The target was acyl carrier protein from Pseudomonadota.

Target sequence: MTKQELFERIVAILHQHFEIDPARITPEASLRDDLDIDSIDAVDLIVQLKPLLGSSLQPDAFKSVRTVQDIVDATYGLARSAA

Starting minibinder sequence: PPNEPRPGETPEEFVERRRRTVLRRIARAIEFVGLIEGLRAEVEEMMEDGSTSERDLQAAIRLLAWAIEVGPNRLVELGREIPSYEELAARVLQ

This is the structural model for those sequences.
């Protein structure tokens, strides 16, 4: 899975689960300030990634993310290390 | 930022938008209880399923523990964030 495929998957979750307009979802978008994603929403978002990551999911990797790209990078790193 | 008036927004429009934002966040926090219960049920099923690896179980427990840590703290914060009309009106007049 590429970073672009991960980005598209995360956009789909933000759009479909969190009802965020896809036009607002850019790599640079701040989760809190631009997309209104708080700490609860961040946990929920990472739970939506659980089918992808399985046992490789490590909550600590996501505790410092601020932007959409940060989530993509953290998810990609975890997925690679599970291989 | 959602805590700042937008260009052309009246004080009444700002207050209403801010209150709706906080109420939506509270509604999401209430729904989060269901997410925690779902994670709990998954951990319980894994503990009863003899074929579940220890690694998979520990990953599920870590996720559940994170959700339990975050949820109650955020609910307390949200209760403090509901603005009074006077507070929001003062921000617009600045």
């Amino acid at each position: 899975m590429t970073k672009q495929e991960l980005f598209e998957r995360i956009v789909a979750i933000l759009h479909q689960h969190f009802e965020i307009d896809p036009a607002r979802i850019t790599p640079e978008a701040s989760l809190r300030d631009d997309l209104d994603i708080d700490s609860i929403d961040a946990v929920d978002l990472i739970v939506q990634l659980k089918p992808l990551l399985g046992s490789s999911l490590q909550p600590d990797a996501f505790k410092s993310v601020r932007t959409v790209q940060d989530i993509v990078d953290a998810t990609y790193g975890l997925a690679r290390s599970a291989a | 930022p959602p805590n700042e008036p937008r260009p052309g927004e009246t004080p009444e429009e700002f207050v209403e938008r801010r209150r709706r934002t906080v109420l939506r966040r509270i509604a999401r926090a209430i729904e989060f209880v269901g997410l925690i219960e779902g994670l709990r049920a998954e951990v319980e099923e894994m503990m009863e399923d003899g074929s579940t690896s220890e690694r998979d179980l520990q990953a599920a427990i870590r996720l559940l523990a994170w959700a339990i840590e975050v949820g109650p703290n955020r609910l307390v914060e949200l209760g403090r964030e509901i603005p009074s009309y006077e507070e929001l009106a003062a921000r617009v007049l600045q």

Every structure and outcome below came from a computational prediction, and none was confirmed by experiment.

## Mutant 1

Carrying E31->V/R62->E/V76->I, the binder was predicted to bind about as well as the starting design, which remained the lead. Binder E62 rested on target P59 as the arginine had, though it brought a negative charge near target D60. Binder V31 only grazed target D44, and position 76 stayed out of contact. The charge reversal at 62 seemed tolerable, perhaps because either side chain could lie against the proline ring.

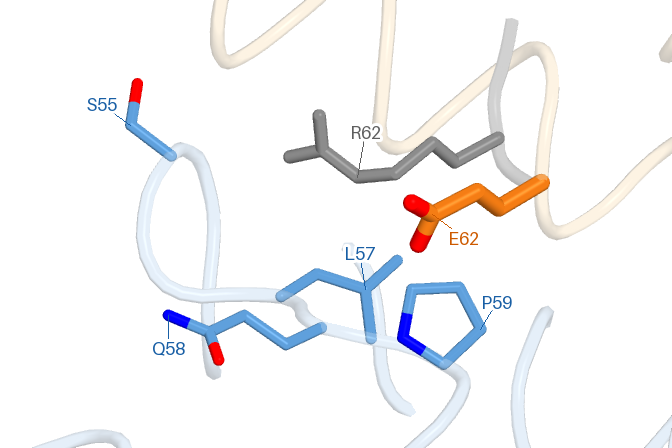
R62->E beside target S55, L57, Q58 and P59, with the old side chain in gray, the new one in orange and target residues in blue. Only one of the repeated predictions is pictured each time, with dashes for its possible hydrogen bonds; some don't hold up in repeat predictions, and the text doesn't count them.

## Mutant 2

The predicted interface for R55->Y/E69->Y was likely worse than that of the current lead. Binder Y55 still lay against target S55 but lacked the arginine's hydrogen bond, and position 69 lost its faint contact with target K63. The pose shifted, taking binder V70 off target S39, I40 and V43.

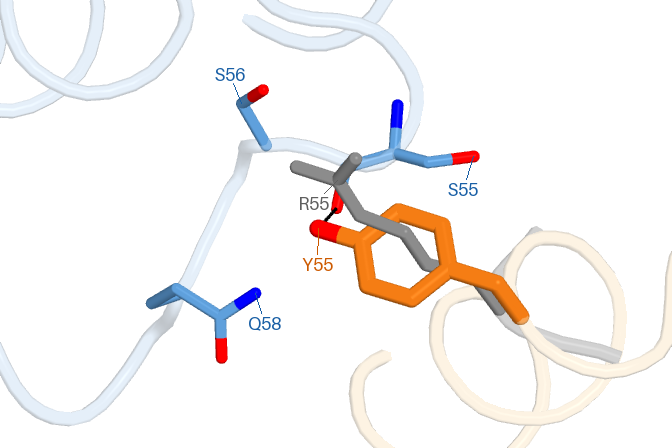
R55->Y near target S55, S56 and Q58.

## Mutant 3

Two changes were made, A29->V/G71->Y, and the predicted outcome for binding was an improvement. On binder helix 1, A29 had only brushed target I40, whereas the larger valine packed against it. On helix 2, Y71 made no lasting contact. Better hydrophobic cover of target I40 was a plausible cause, although the changes were not tested separately. Both were carried forward in the new lead.

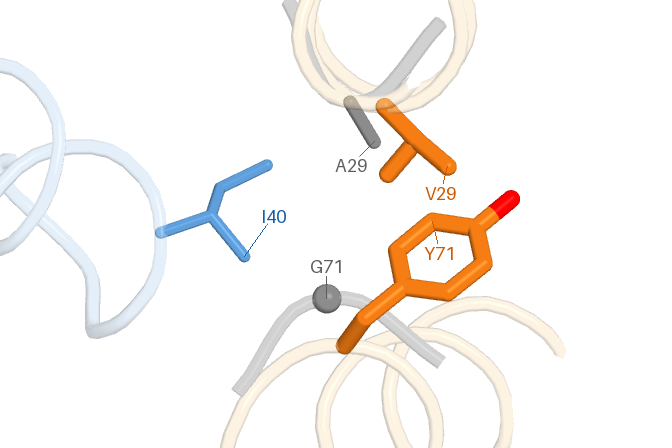
A29->V/G71->Y shown with target I40.

## Mutant 4

With V29->A/E31->V, the binder formed a weaker predicted interaction than the current lead did. Alanine at binder position 29 again scarcely reached target I40, and position 31 had no stable contact before or after. Binder Y71 now leaned on I40 without making up the difference. This supported a role for the valine at 29, though the second change left some doubt.

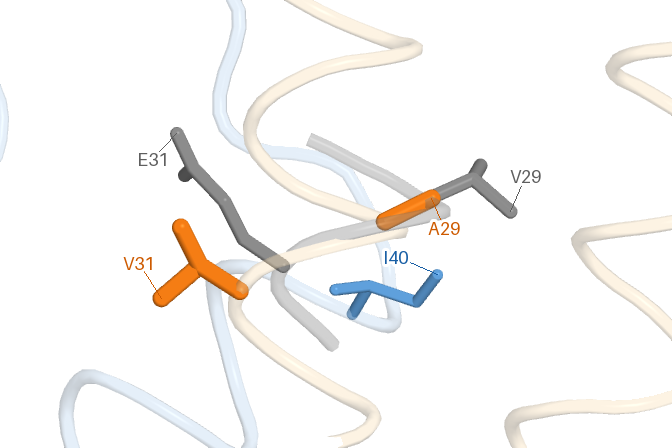
V29->A/E31->V shown with target I40.

## Mutant 5

For F32->W/D56->A/R74->V, the computed interface was far worse than the current lead's. No reliable pose emerged, so only the old contacts offered clues. Binder F32 had covered target I40 and V43, binder D56 had hydrogen-bonded to target S55, and binder R74 had formed a salt bridge with target D38. Removing two polar links while enlarging a packed ring may have been too disruptive.

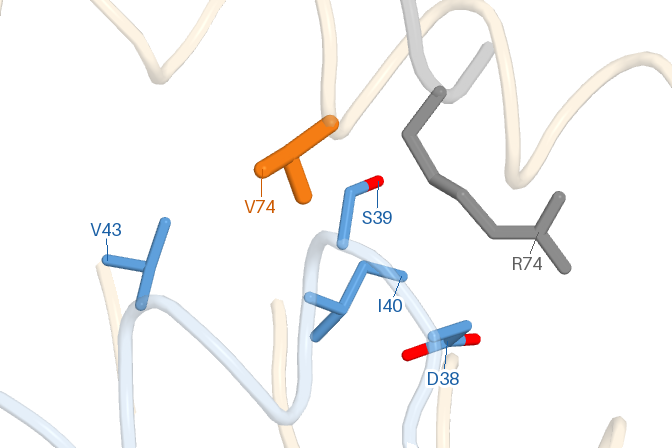
R74->V with target D38, S39, I40 and V43.

## Mutant 6

The binder received R62->E/V76->I, and predicted binding was essentially unchanged. As in mutant 1, binder E62 kept the contact with target P59 while sitting near the like charge of D60, and binder I76 did not engage the target. The pair looked neutral and was not adopted.

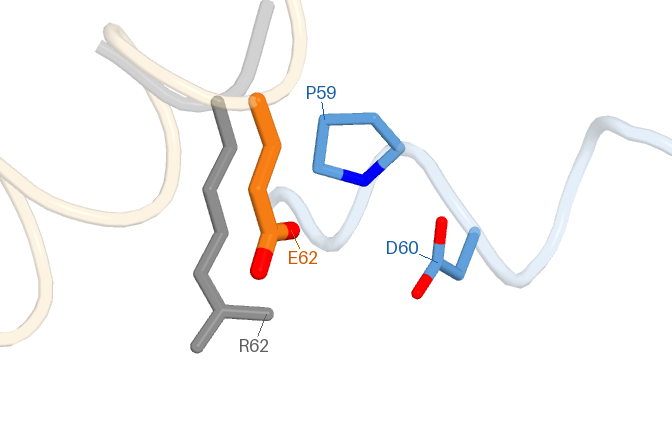
R62->E next to target P59 and D60.

## Mutant 7

Carrying D56->P/A67->L/E77->A, the binder was predicted to bind far more weakly than the current lead. The complex could not be modelled with confidence. Proline at binder position 56 removed the side chain that had bonded to target S55 and may have distorted helix 2. Binder A67 had lightly touched target V43, so leucine may have crowded that spot. Binder E77 had had no stable contact to lose.

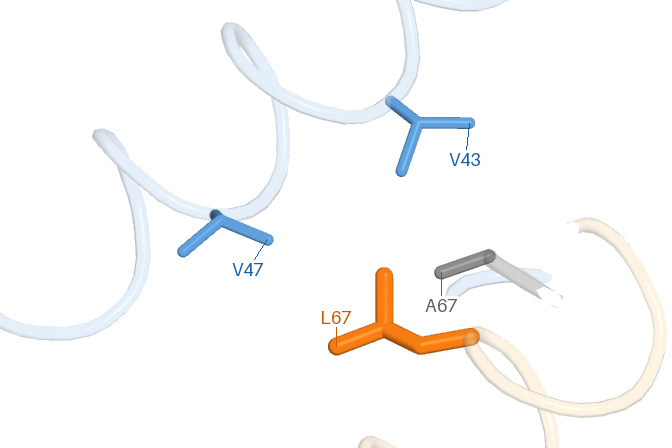
A67->L with target V43 and V47.

## Mutant 8

The modelled interface for L39->K/E69->Q came out far worse than the current lead's. Binder K39 still reached target V47, but set a charged side chain against a hydrophobic one. Binder Q69 lost the glutamate's salt bridge to target K63, and the bridge from binder E42 to target K50 also disappeared. Both changes made the binder more positive, which probably suited these two lysines poorly.

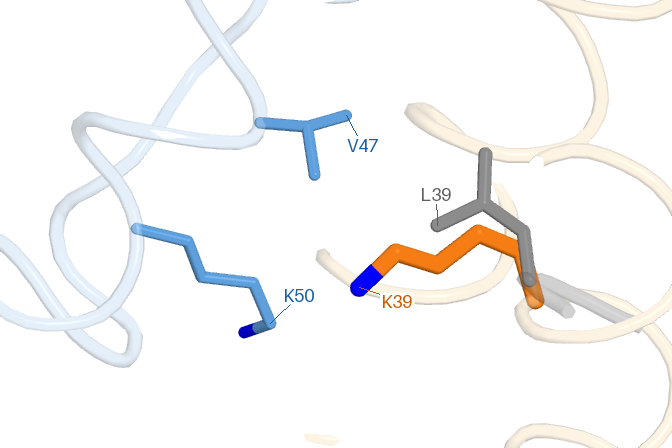
L39->K near target V47 and K50.

## Mutant 9

Three changes were made, E31->V/R62->E/P83->R, and the predicted outcome was a large improvement. The changed residues' contacts did not explain it: binder V31 and R83 had no steady partner, and E62 again lay on target P59 near D60. Elsewhere, binder R28 gained a hydrogen bond to the backbone of target F18, and binder L63 gained packing against target I46 and K50. Only P83->R had not appeared before, but it was not tested alone. All three were carried forward in the new lead.

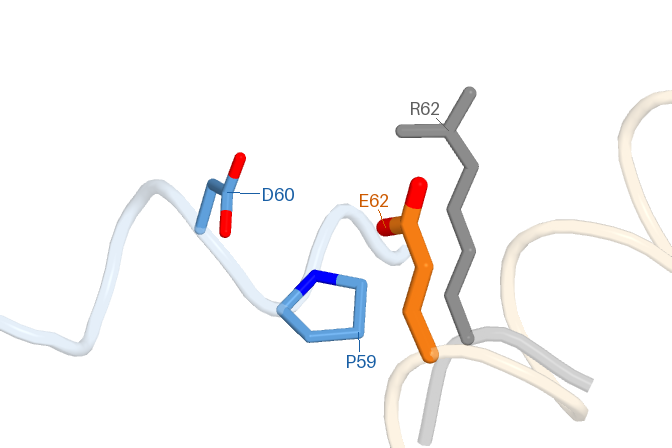
R62->E alongside target P59 and D60.

## Mutant 10

With A59->Y/A67->F, the binder's predicted interaction was far weaker than that of the current lead. Both alanines, on binder helix 2, had only skimmed the target. Y59 now pressed against target K50, L57 and P59, while F67 found no stable partner. On helix 1, binder V29, L39 and E42 lost their contacts with target I40, V47 and K50, respectively. Bulk on one helix may have pried the other away.

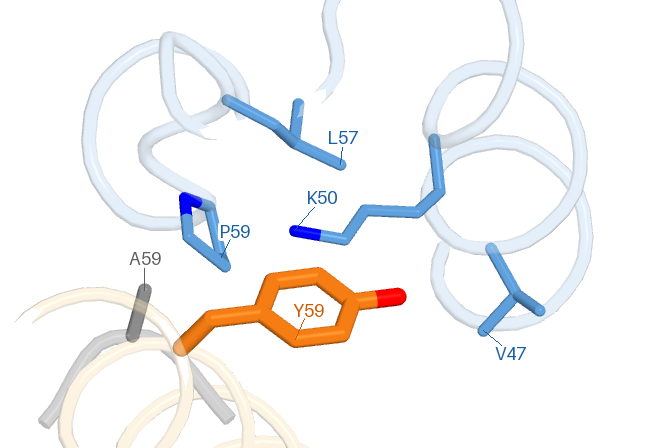
A59->Y among target V47, K50, L57 and P59.

## Mutant 11

The interface computed for F32->R/R55->K/L63->V was far worse than the current lead's, and no dependable pose was found. In the lead, binder F32 and L63 had covered a hydrophobic stretch formed by target I40, V43, I46 and V47. A charge at 32 and a shorter side chain at 63 plausibly undermined that cover. Lysine at binder position 55 may also have altered the hydrogen bond to the backbone of target S55.

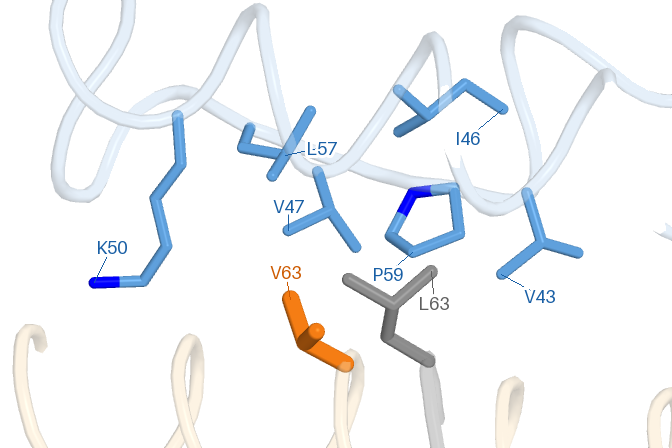
L63->V with target V43, I46, V47, K50, L57 and P59.

## Mutant 12

The binder was given R25->A/R28->E/F32->K, and predicted binding declined steeply. Binder A25 and E28 made no lasting contacts, giving up the arginines' salt bridges to target D36 and D41, and binder R24 also let go of D36. Binder K32 formed new bridges to target D38 and D41 but left V43. This acidic region appeared to favor the original arginines, and a lysine farther along the helix did not compensate.

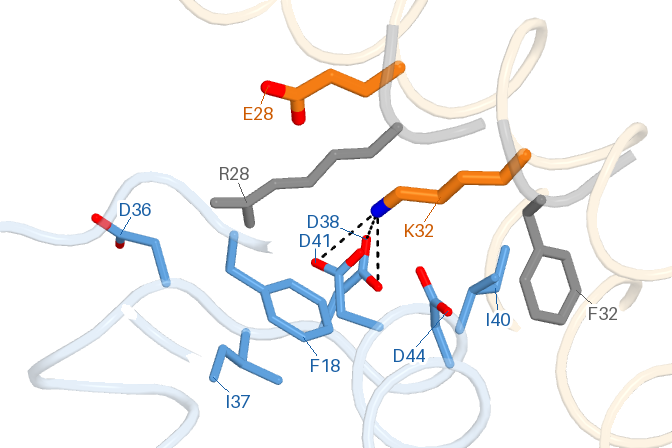
R28->E/F32->K near target F18, D36, D38, I40 and D41.

## Mutant 13

Carrying F32->W/Y71->N, the binder was expected to hold the target far more weakly than the current lead did. Binder W32 kept target I40 but lost V43, and binder V29 and L39 came off target I40 and V47. Position 71 gave up only a glancing contact. The larger ring probably fitted less well than phenylalanine, although a contribution from N71 could not be excluded.

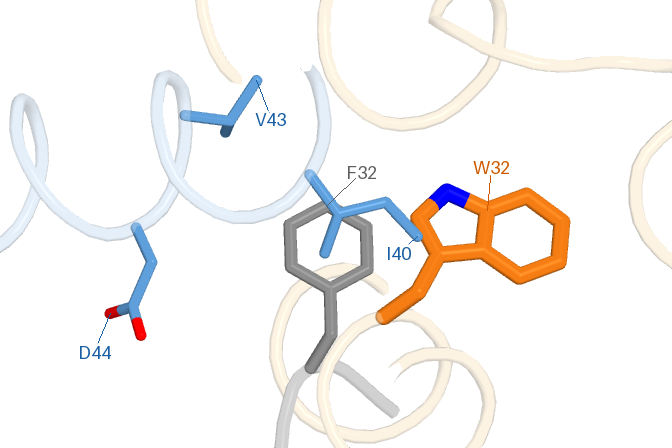
F32->W beside target I40, V43 and D44.

## Mutant 14

For R28->Y/L39->M/E62->K, the predicted interface fell far below the current lead's. The binder took a different pose, with its Y28 hydrogen-bonded to target H17 and its M39 and K62 out of contact. Tyrosine could not reproduce the arginine's salt bridge to target D41, and the backbone bonds to target F18 and D36 were gone. Those links may have helped set the binder's orientation.

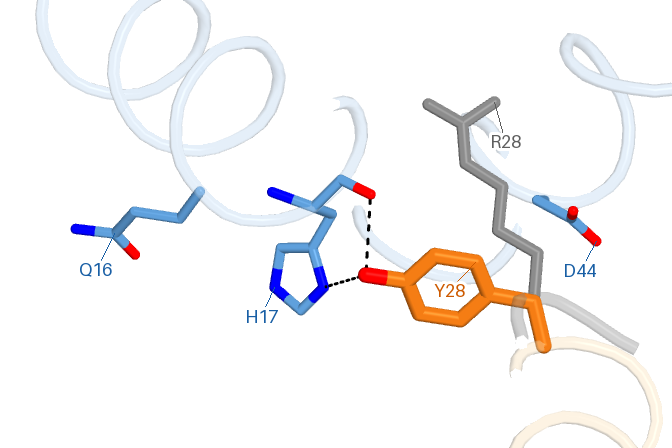
R28->Y with target Q16, H17 and D44, with the old binder laid onto the new pose.

## Mutant 15

The changes E42->K/L63->Y were made, and the outcome was a large decline in predicted binding. Binder K42 lost the salt bridge to target K50, as expected for two positive side chains. Binder Y63 stayed among the hydrophobic residues and hydrogen-bonded to the backbone of target V43 and V47, but binder W66 lost contact with target F62. The charge reversal, the bulkier ring or both could have been responsible.

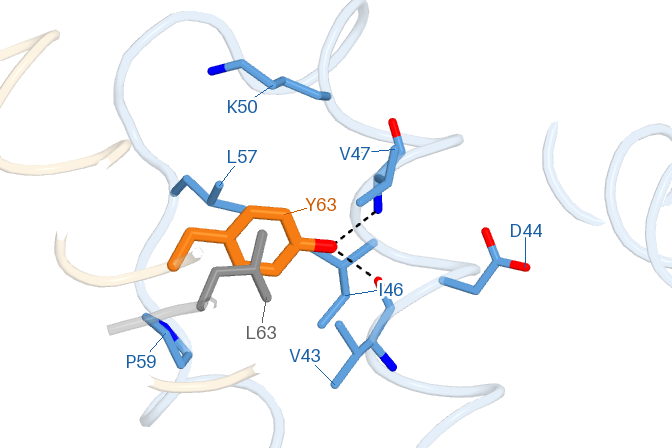
L63->Y among target V43, I46, V47, K50 and L57.

## Mutant 16

With A67->L/R74->H, the binder formed a much weaker modelled interaction than the current lead. Binder L67 reached target V47, while binder H74 traded the salt bridge with target D38 for a hydrogen bond to S39. The pose shifted, and binder R25 lost its bridge to target D36 while gaining one to D38. Binder R28 lost its bonds to the target backbone, suggesting that the new local contacts came at a cost to helix 1.

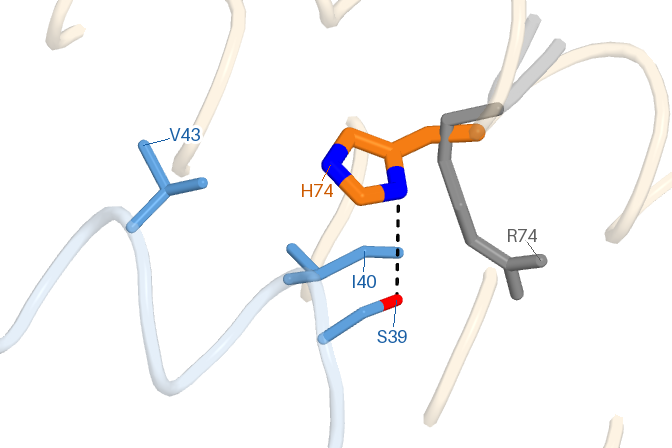
R74->H with target S39, I40 and V43, with the old binder superimposed on the new pose.

## Mutant 17

The predicted interface for L35->V/R55->H was likely on a par with that of the current lead, which was retained. The shorter binder V35 kept contact with target D44 but no longer reached V47. Binder H55 preserved the hydrogen bond to the backbone of target S55 without the arginine's packing. Each kept part of its old role, which may have been enough.

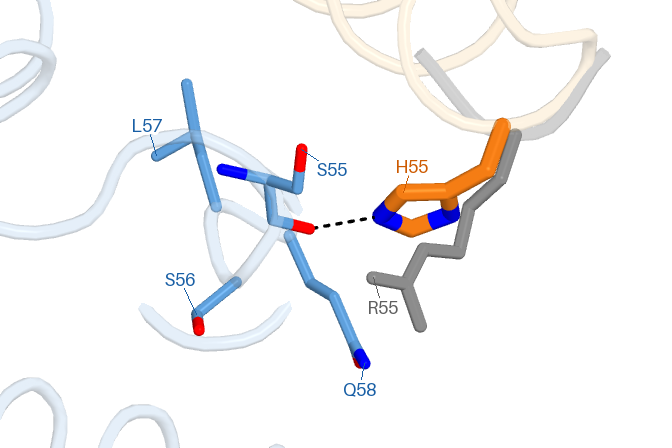
R55->H near target S55, S56, L57 and Q58.

## Mutant 18

The binder received F32->L/L39->V/A59->F, and predicted binding dropped sharply. There was no trustworthy pose to inspect. Smaller side chains at binder positions 32 and 39 may have left target I40, V43 and V47 poorly covered. Phenylalanine at binder position 59 also added bulk where alanine had just reached target L57 and P59, recalling mutant 10.

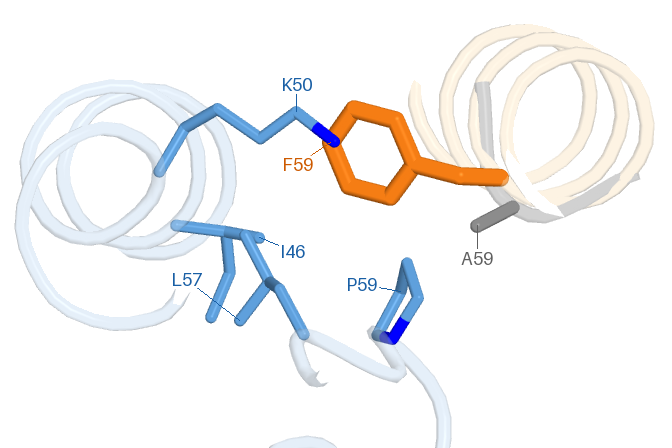
A59->F with target I46, K50, L57 and P59.

## Mutant 19

Carrying V31->Q/A59->W/R74->E, the binder was predicted to bind far more weakly than the current lead. Binder W59 spread over target S55 through P59, and binder Q31 stayed out of contact. Binder E74 put a negative charge beside target D38 in place of a salt bridge, while binder R25 and R28 lost their links to target D36. Repulsion and crowding were both plausible causes.

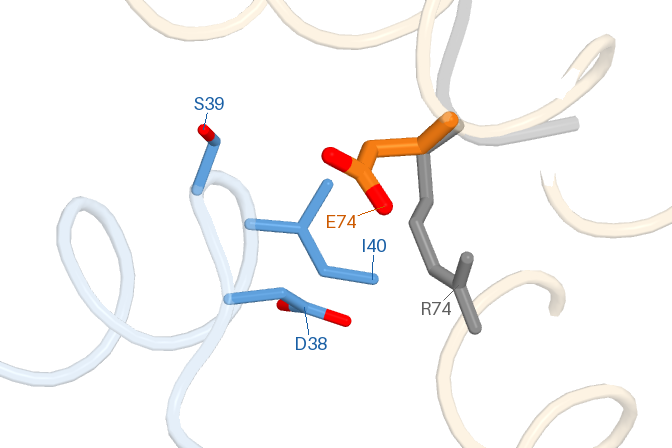
R74->E beside target D38, S39 and I40.

## Final design

The best design was mutant 9, which differed from the start by A29->V/E31->V/R62->E/G71->Y/P83->R. It was predicted to bind far better than the starting design, and its interface was modelled with confidence.

Final sequence: PPNEPRPGETPEEFVERRRRTVLRRIARVIVFVGLIEGLRAEVEEMMEDGSTSERDLQAAIELLAWAIEVYPNRLVELGREIRSYEELAARVLQ

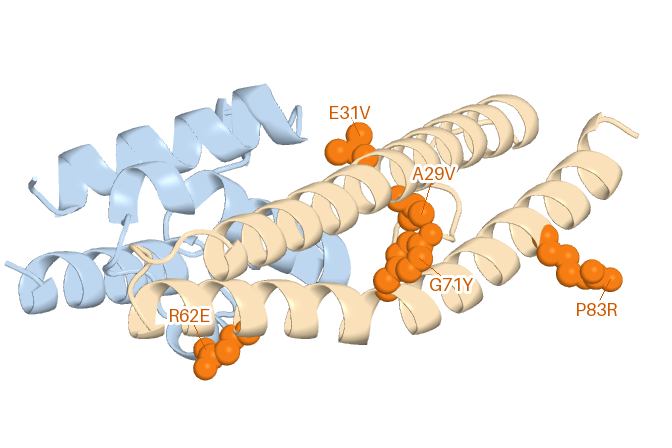
The whole final complex, with the target in pale blue, the binder in pale orange and the side chains that differ from the start as orange spheres.

## What the target wanted

The predictions favored closely fitting hydrophobic side chains over target I40, V43, I46 and V47. Binder V29, F32, L35 and L39 supplied these from helix 1, and L63, W66 and V70 from helix 2. Valine looked preferable to alanine at 29, and every mutant that replaced F32, L39 or L63 fared far worse, though always alongside other changes.

Around that core, the predictions favored complementary charges: binder arginines at 24, 25, 28 and 74 facing target D36, D38 and D41, and binder E42 facing target K50. Binder R55 and D56 added hydrogen bonds to target S55. There was room for valine at binder position 35, histidine at 55 and either arginine or glutamate at 62. Binder V31, Y71 and R83 arrived with improvements but had no steady contacts to explain a benefit.

The predictions argued against removing or reversing the binder's paired charges, placing charges on the hydrophobic patch, putting proline in helix 2, or enlarging binder A59 and A67, although each warning rested on combined changes. Larger side chains often gained local contacts while established ones were lost elsewhere, so the favored designs kept both helices seated on the target.